# A helical minibinder for a Bacteroidales ATP-binding protein

A phenylalanine sits in a loop of our target, an ATP-binding protein from Bacteroidales, beside a helix lined with isoleucines and leucine. A 74-residue minibinder is modelled against this surface. Every structure and every change in binding here comes from prediction, with nothing measured at the bench.

Target sequence: LLYVKAFIERMIELARHQNPCDTICFHTEISPADLILYADENLIAQVVINLLKNAIQAIGSQPDGRIELRAYCNDMEEIWIEIKNNGPEIPSEIAEHIFIPFFTTKENGSGIGLSISRQIMRLSGGSLTLLREKETTFILKFK

Starting binder: MKTAFEKIKEKLDELKELFKSGEITTKTFIKEARELIDDFFRMFEDGKADKSDFKEFIKLLQELEEVLREKRNN

Predicted structure:
Amino acid sequence: LLYVKAFIERMIELARHQNPCDTICFHTEISPADLILYADENLIAQVVINLLKNAIQAIGSQPDGRIELRAYCNDMEEIWIEIKNNGPEIPSEIAEHIFIPFFTTKENGSGIGLSISRQIMRLSGGSLTLLREKETTFILKFK
Amino acid sequence: MKTAFEKIKEKLDELKELFKSGEITTKTFIKEARELIDDFFRMFEDGKADKSDFKEFIKLLQELEEVLREKRNN
């Protein structure tokens, strides 16, 4: 059982502590404010921390860097957590590969976090998807 | 008797040791690790591994990531 607002706030604090992000603005929107999610907290924390780390790294030192976290119950009564960033767009040719273990566009990257995150979401009965319309958005979908 | 998951764990451990010793390249390590990862997740999707196996496998993957990071620093 997770109280989503408090959980998200803790994840942001942890991610900011672990990663340099002085110039990045974090915005949250949790609706309803008392949203509850039934999931393994430690496993979901691994997913969220990995996605926040990726967002921070994608933004880098960009002066107007922004990360938006939204959590809500959609019209089909599914809980979604969206993590959006305004860093460089993921090119379409690599978007199909970012979930492959150890895939990286950097020679020295290890690249296993997104693969692990996707599998944790599958274990949880949900999914992890990438939306690339304007700003990069990773969506944790819970059923 | 060794389970399918125990065999995967043994192969991962061997792969880590070969990589740490320098007996295989980073490219070979990644290729072989991807194959073992595919094997595990296929086994998991087929219902042949449980939640406990999944959590243990995730820990093993994090160890693989650490091995790659340590090699880069040495």
């Amino acid at each position: 059982l997770l109280y989503v607002k408090a959980f998200i706030e803790r994840m942001i604090e942890l991610a900011r502590h672990q990663n340099p992000c002085d110039t990045i603005c974090f915005h949250t929107e949790i609706s309803p404010a008392d949203l509850i999610l039934y999931a393994d907290e430690n496993l979901i924390a691994q997913v969220v921390i990995n996605l926040l780390k990726n967002a921070i790294q994608a933004i880098g030192s960009q002066p107007d860097g922004r990360i938006e976290l939204r959590a809500y119950c959609n019209d089909m009564e599914e809980i979604w957590i969206e993590i959006k960033n305004n860093g460089p767009e993921i090119p379409s040719e690599i978007a199909e590969h970012i979930f492959i273990p150890f895939f990286t566009t950097k020679e020295n990257g290890s690249g296993i976090g997104l693969s692990i995150s996707r599998q944790i979401m599958r274990l949880s009965g949900g999914s992890l998807t990438l939306l690339r319309e304007k700003e990069t958005t990773f969506i944790l979908k819970f059923k | 008797m060794k389970t399918a998951f125990e065999k995967i764990k043994e192969k991962l451990d061997e792969l880590k040791e070969l990589f740490k010793s320098g007996e295989i390249t980073t490219k070979t390590f990644i290729k072989e690790a991807r194959e073992l990862i595919d094997d595990f997740f296929r086994m998991f999707e087929d219902g042949k591994a449980d939640k406990s196996d999944f959590k243990e496998f995730i820990k093993l993957l994090q160890e693989l990531e650490e091995v790659l990071r340590e090699k880069r620093n040495n």

The binder's second and third helices face that residue, Phe102, and the target helix carrying Ile116, Gln119, Ile120 and Leu123. Replacements are always in the binder, and each round is compared with the best design so far.

## Round 1: Glu65Asp

Q: What happens when an acid on helix 3 is shortened?

A: Computed binding goes up, and Asp65 is kept. Both acids hydrogen-bond to the target's Ser110 and lie against Ile112, so the contacts do not explain the gain.

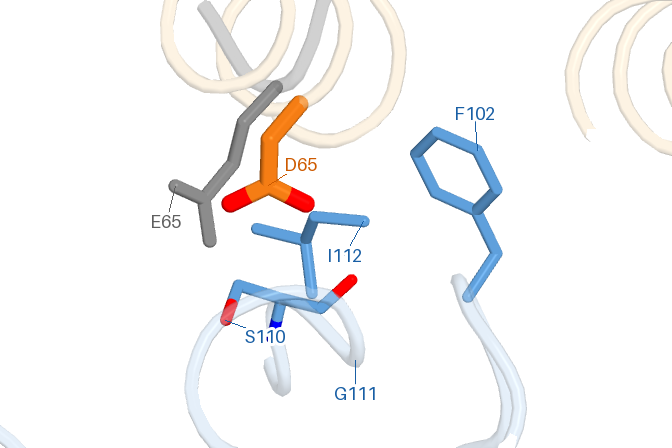
Glu65Asp near Ser110 and Ile112, with the old side chain gray, the new one orange and target residues blue. Throughout, dashed lines are the polar contacts of just the one model drawn; the discussion ignores those that don't recur across predictions.

## Round 2: Ile37Phe, Phe44Leu, Leu61Ile, Arg69Gln

Q: How do these replacements across helices 2 and 3 fare?

A: They score higher, and all carry forward. Phe37 retains the target's Pro101 and trades Phe102 for Ser115 and Gln119, while Ile61 adds Phe102 to its contact with Ile116. Leu44 lets go of Leu123, and Gln69 exchanges packing on Ser110 for a hydrogen bond to the Gly109 backbone. The new ring may bridge loop and helix, but no replacement can be credited alone.

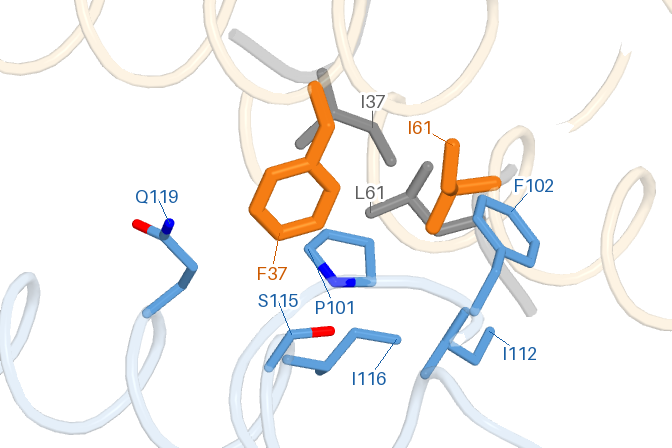
Ile37Phe and Leu61Ile with target Pro101, Phe102, Ser115, Ile116 and Gln119.

## Round 3: Ile30Val, Arg34Ile, Phe41Leu, Ile61Val

Q: What if these side chains all become smaller?

A: The design ranks far lower, and the model cannot place it reliably. Previously, Ile30 and Ile61 touched the target's Phe102, Phe41 met Gln119, and Arg34 lay on Ile100 while hydrogen-bonding to the Pro101 backbone. Isoleucine cannot make that bond, and the combined shrinkage probably costs packing too.

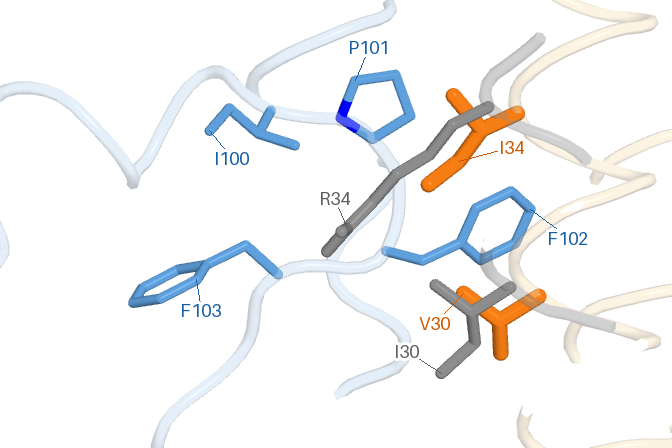
Arg34Ile and Ile30Val beside target Ile100, Pro101 and Phe102.

## Round 4: Ala33Asn, Leu68Tyr

Q: What about larger, more polar residues on helices 2 and 3?

A: The predicted loss is large. Both positions still touch the target's Phe102, and Tyr68 adds Ser110, but the binder's Ile61 leaves Phe102 and its Phe37 leaves Ser115 and Gln119. Bulk or polarity around the target's ring may shift the binder.

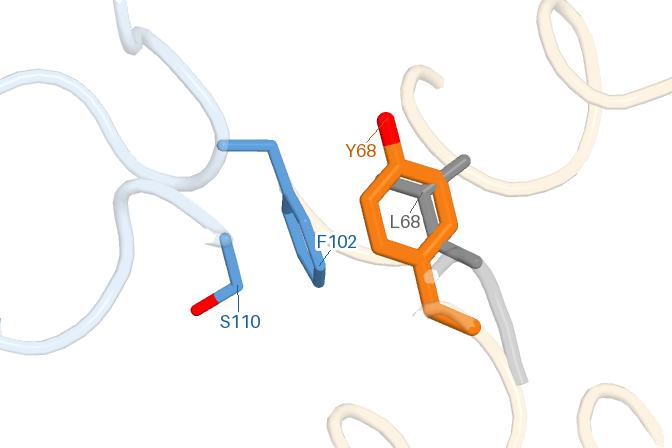
Leu68Tyr next to target Phe102 and Ser110.

## Round 5: Phe54Glu

Q: What does exchanging a helix 3 ring for an acid do?

A: It is inferior by the score. Phe54 rested on the target's Gln119, Ile120 and Leu123, whereas Glu54 only grazes Leu43 and Ile120. A charge probably suits this oily patch poorly.

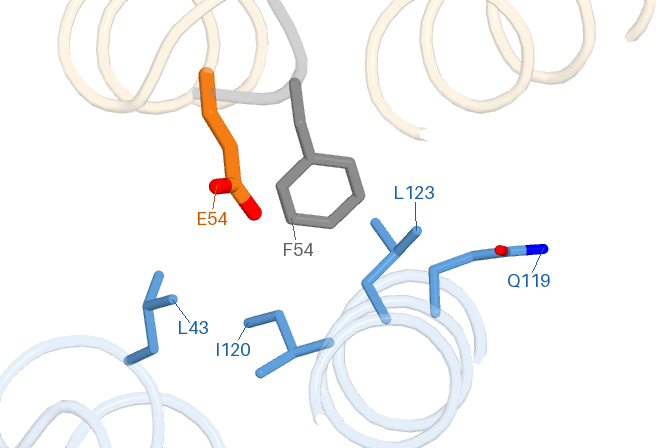
Phe54Glu among target Leu43, Gln119, Ile120 and Leu123.

## Round 6: Ile58Gln

Q: And an amide one turn further along?

A: This is a predicted gain, and Gln58 stays. It preserves isoleucine's packing on the target's Ile116 and adds a hydrogen bond to Gln46, while the binder's Phe37 and Phe41 also settle onto Ile116. Here, plausibly, a polar group helps because it finds a partner.

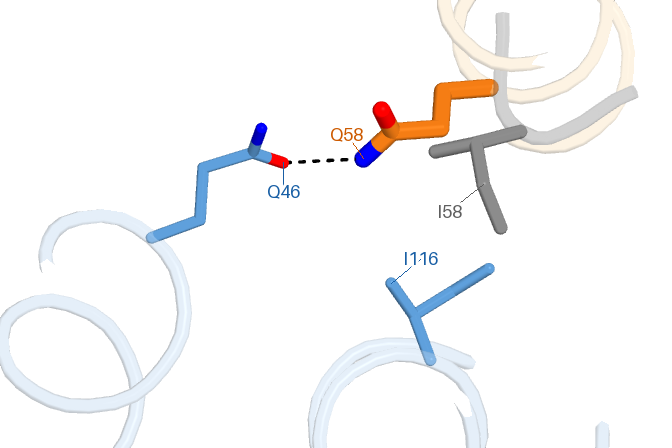
Ile58Gln with target Gln46 and Ile116.

## Round 7: Leu44Met, Asp65Glu

Q: What comes of lengthening a side chain on each helix?

A: The pair ranks higher and joins the best design so far. Met44 touches the target's Leu123, as Leu44 by now does, and the binder's Phe41 gains that contact too. Glu65 keeps Ile112, leaves Phe102 and hydrogen-bonds to the Gly111 backbone. This reverses round 1, so the context or the accompanying methionine may matter.

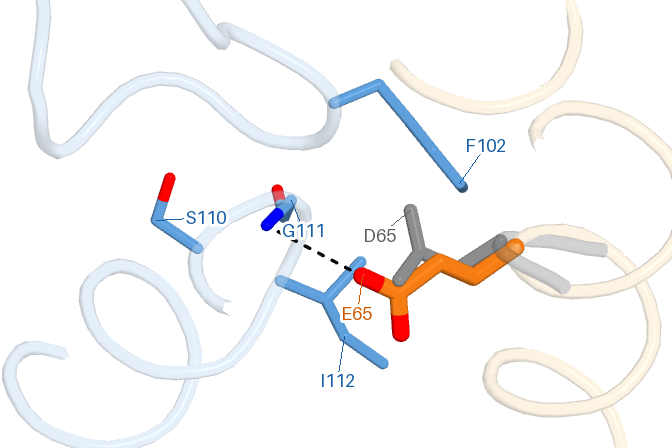
Asp65Glu beside target Phe102, Gly111 and Ile112.

## Round 8: Phe37Arg

Q: How does arginine do in place of this helix 2 ring?

A: Computed binding goes down steeply, and no dependable complex emerges. Phe37 spanned the target's Pro101, Ser115, Ile116 and Gln119. A flexible, charged chain is presumably a poor substitute for a flat hydrophobic face there.

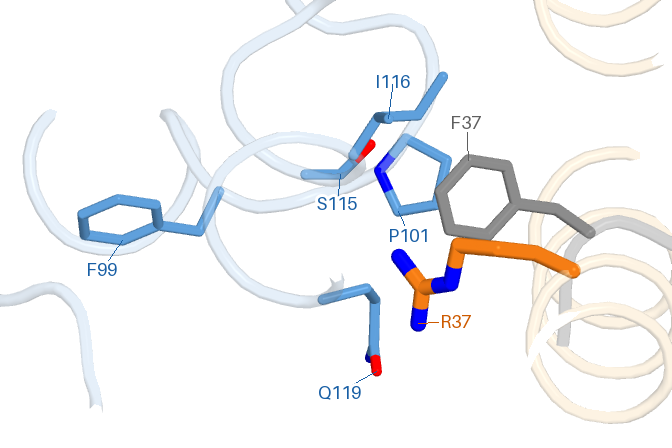
Phe37Arg with target Pro101, Ser115, Ile116 and Gln119.

## Round 9: Phe37Leu, Gln58Tyr

Q: Suppose helix 2 loses a ring and helix 3 gains one?

A: The result scores far below the best design so far. Leu37 touches the target's Pro101, Ile112 and Ile116 but misses Ser115 and Gln119. Tyr58 packs against Gln46 and Ile116, and its hydrogen bond goes to Asn50 instead of Gln46. Leucine's shorter reach, tyrosine's bulk or both could be responsible.

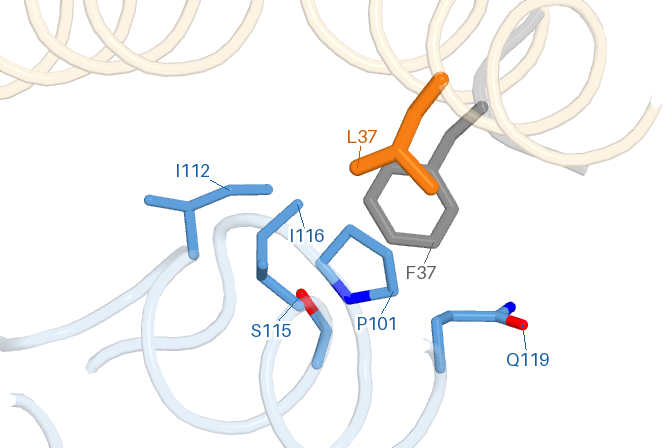
Phe37Leu among target Pro101, Ile112, Ser115, Ile116 and Gln119.

## Round 10: Phe54Met

Q: What does methionine do at this helix 3 position?

A: The ranking hardly moves, so Phe54 remains. The ring now covers the target's Leu43, Ile116 and Ile120, while Met54 merely brushes Leu123. Contacts alone do not explain the tie, but comparison with Glu54 suggests that being nonpolar matters more than being aromatic.

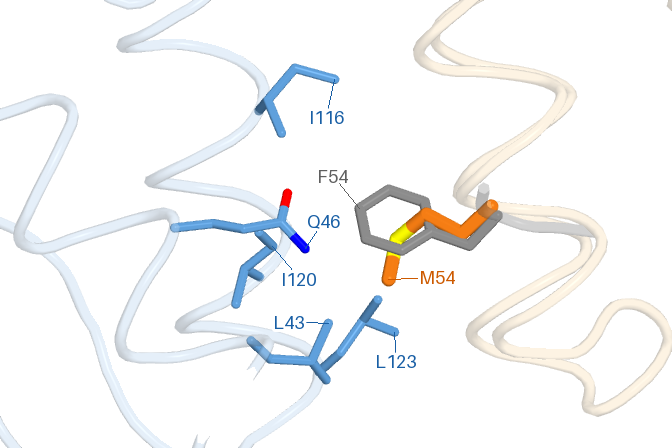
Phe54Met near target Leu43, Ile116, Ile120 and Leu123.

## Round 11: Glu45Lys

Q: What follows from reversing a charge on helix 2?

A: Computed binding holds level, and Glu45 stays. Its salt bridge to the target's Arg122 disappears, and Lys45 scarcely reaches Leu123. The bridge apparently contributes little.

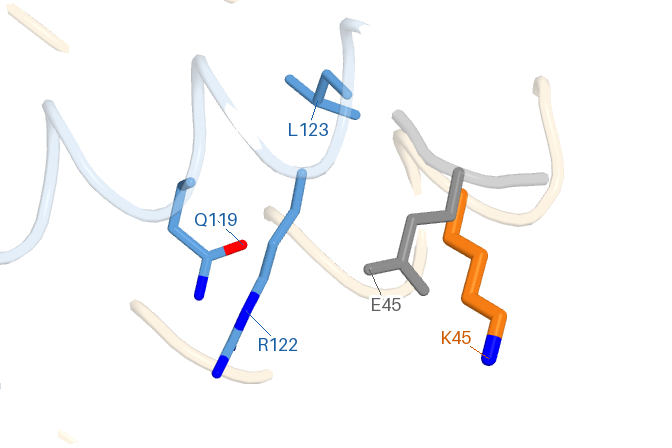
Glu45Lys beside target Arg122 and Leu123.

## Round 12: Lys51Ser

Q: And removing a charge from helix 3?

A: The design scores about the same and is not adopted. Lys51 paired with the target's Asp40, while Ser51 has no lasting partner. Ion pairs exposed to water often add little, which may apply here.

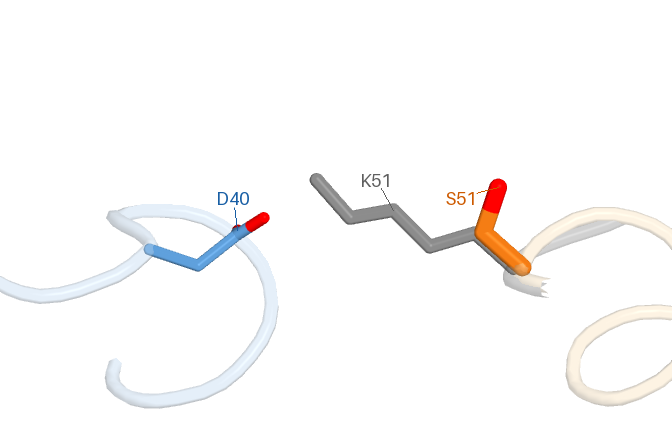
Lys51Ser with target Asp40.

## Round 13: Phe37Val, Ile61Met

Q: How does valine on helix 2 combine with methionine on helix 3?

A: The pair is far inferior by the score. Val37 touches the target's Pro101 and Ile112, giving up Ser115, Ile116 and Gln119. Met61 meets Phe102 and Ile112 just as Ile61 did. Suspicion falls on the missing ring, though valine is not tested alone.

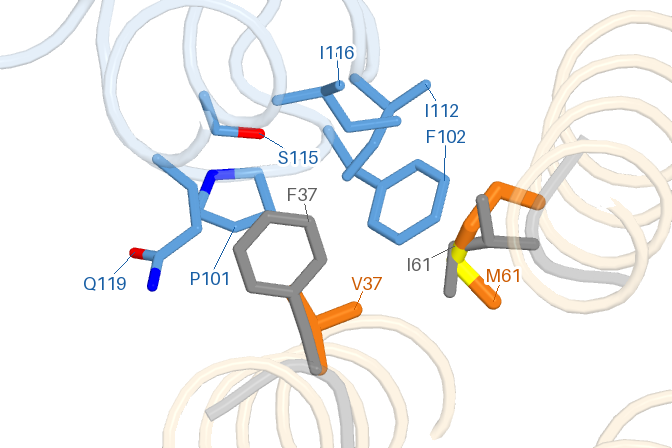
Phe37Val and Ile61Met with target Pro101, Phe102, Ile112 and Ile116.

## Round 14: Glu45Trp

Q: What if a large aromatic replaces this helix 2 acid?

A: There is no clear predicted change, and Glu45 is retained. Tryptophan forfeits the salt bridge and only skims the target's Arg122 and Leu123, so its bulk seems to go unused.

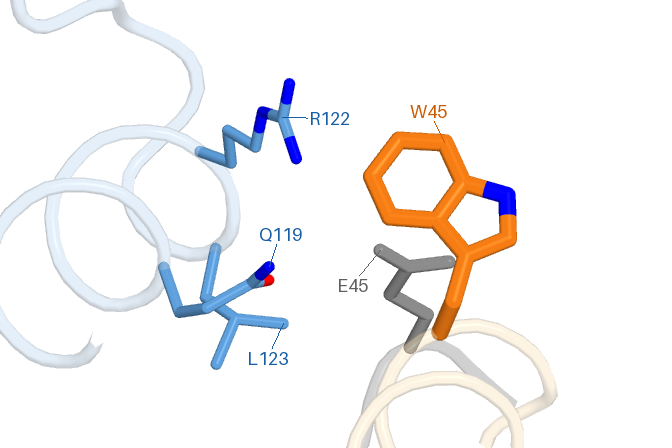
Glu45Trp near target Arg122 and Leu123.

## Round 15: Lys51Ser, Glu65Asp

Q: What do these earlier replacements do together?

A: They rank alongside the best design so far, which stands. Ser51 again drops the bridge to the target's Asp40. Asp65 keeps Ile112, touches Phe102 and hydrogen-bonds to Ser110 in place of Gly111. Since Ser51 alone was neutral, either acid appears to serve.

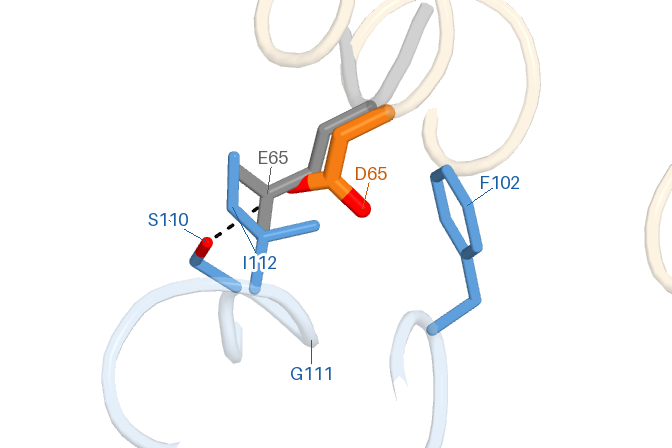
Glu65Asp with target Phe102, Ser110, Gly111 and Ile112.

## Round 16: Glu45Met

Q: How does a flexible nonpolar chain fare at position 45?

A: It scores about even, leaving Glu45 in place. Met45 trades the bridge to the target's Arg122 for packing on Leu123. This position seems tolerant of very different chemistries.

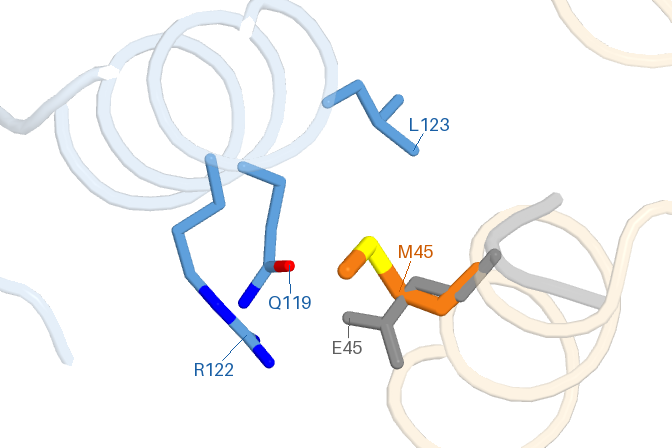
Glu45Met beside target Arg122 and Leu123.

## The best design

The round 7 design is best overall, ranking far above the start with a confidently predicted interface. It carries Ile37Phe, Phe44Met, Ile58Gln, Leu61Ile and Arg69Gln.

Final binder: MKTAFEKIKEKLDELKELFKSGEITTKTFIKEARELFDDFFRMMEDGKADKSDFKEFQKLIQELEEVLQEKRNN

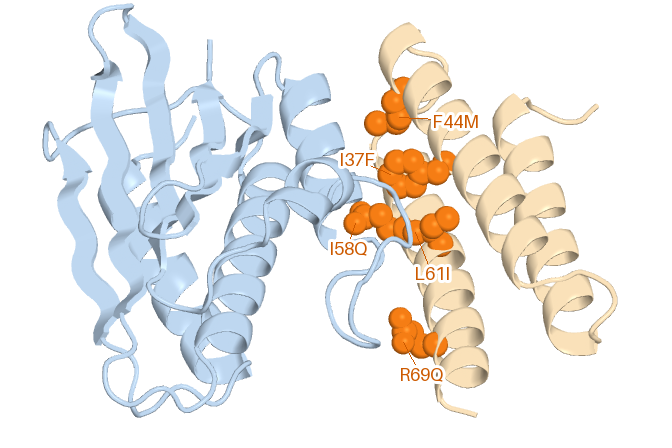
The final complex, with the target pale blue, the binder pale orange and side chains that differ from the start as orange spheres.

## What this target wants

The predictions favor a hydrophobic face spanning the target's loop and helix. The binder's Phe37 links Pro101 to Ser115, Ile116 and Gln119, and every design that removes this ring ranks far lower. The binder's Ala33, Ile61, Leu64 and Leu68 surround the target's Phe102, while its Phe41, Met44 and a nonpolar residue at 54 cover the patch formed by Ile116, Ile120 and Leu123.

Polar side chains are favored where they find hydrogen-bond partners: glutamine at 58 for the target's Gln46, and either acid at 65 for Ser110 or Gly111. The binder's Arg34 also bonds to the Pro101 backbone, though its value is never isolated. The salt bridges from binder positions 45 and 51 each look dispensable.

The predictions argue against arginine at 37, glutamate at 54, larger polar residues at 33 and 68 together, and shrinking several interface side chains at once.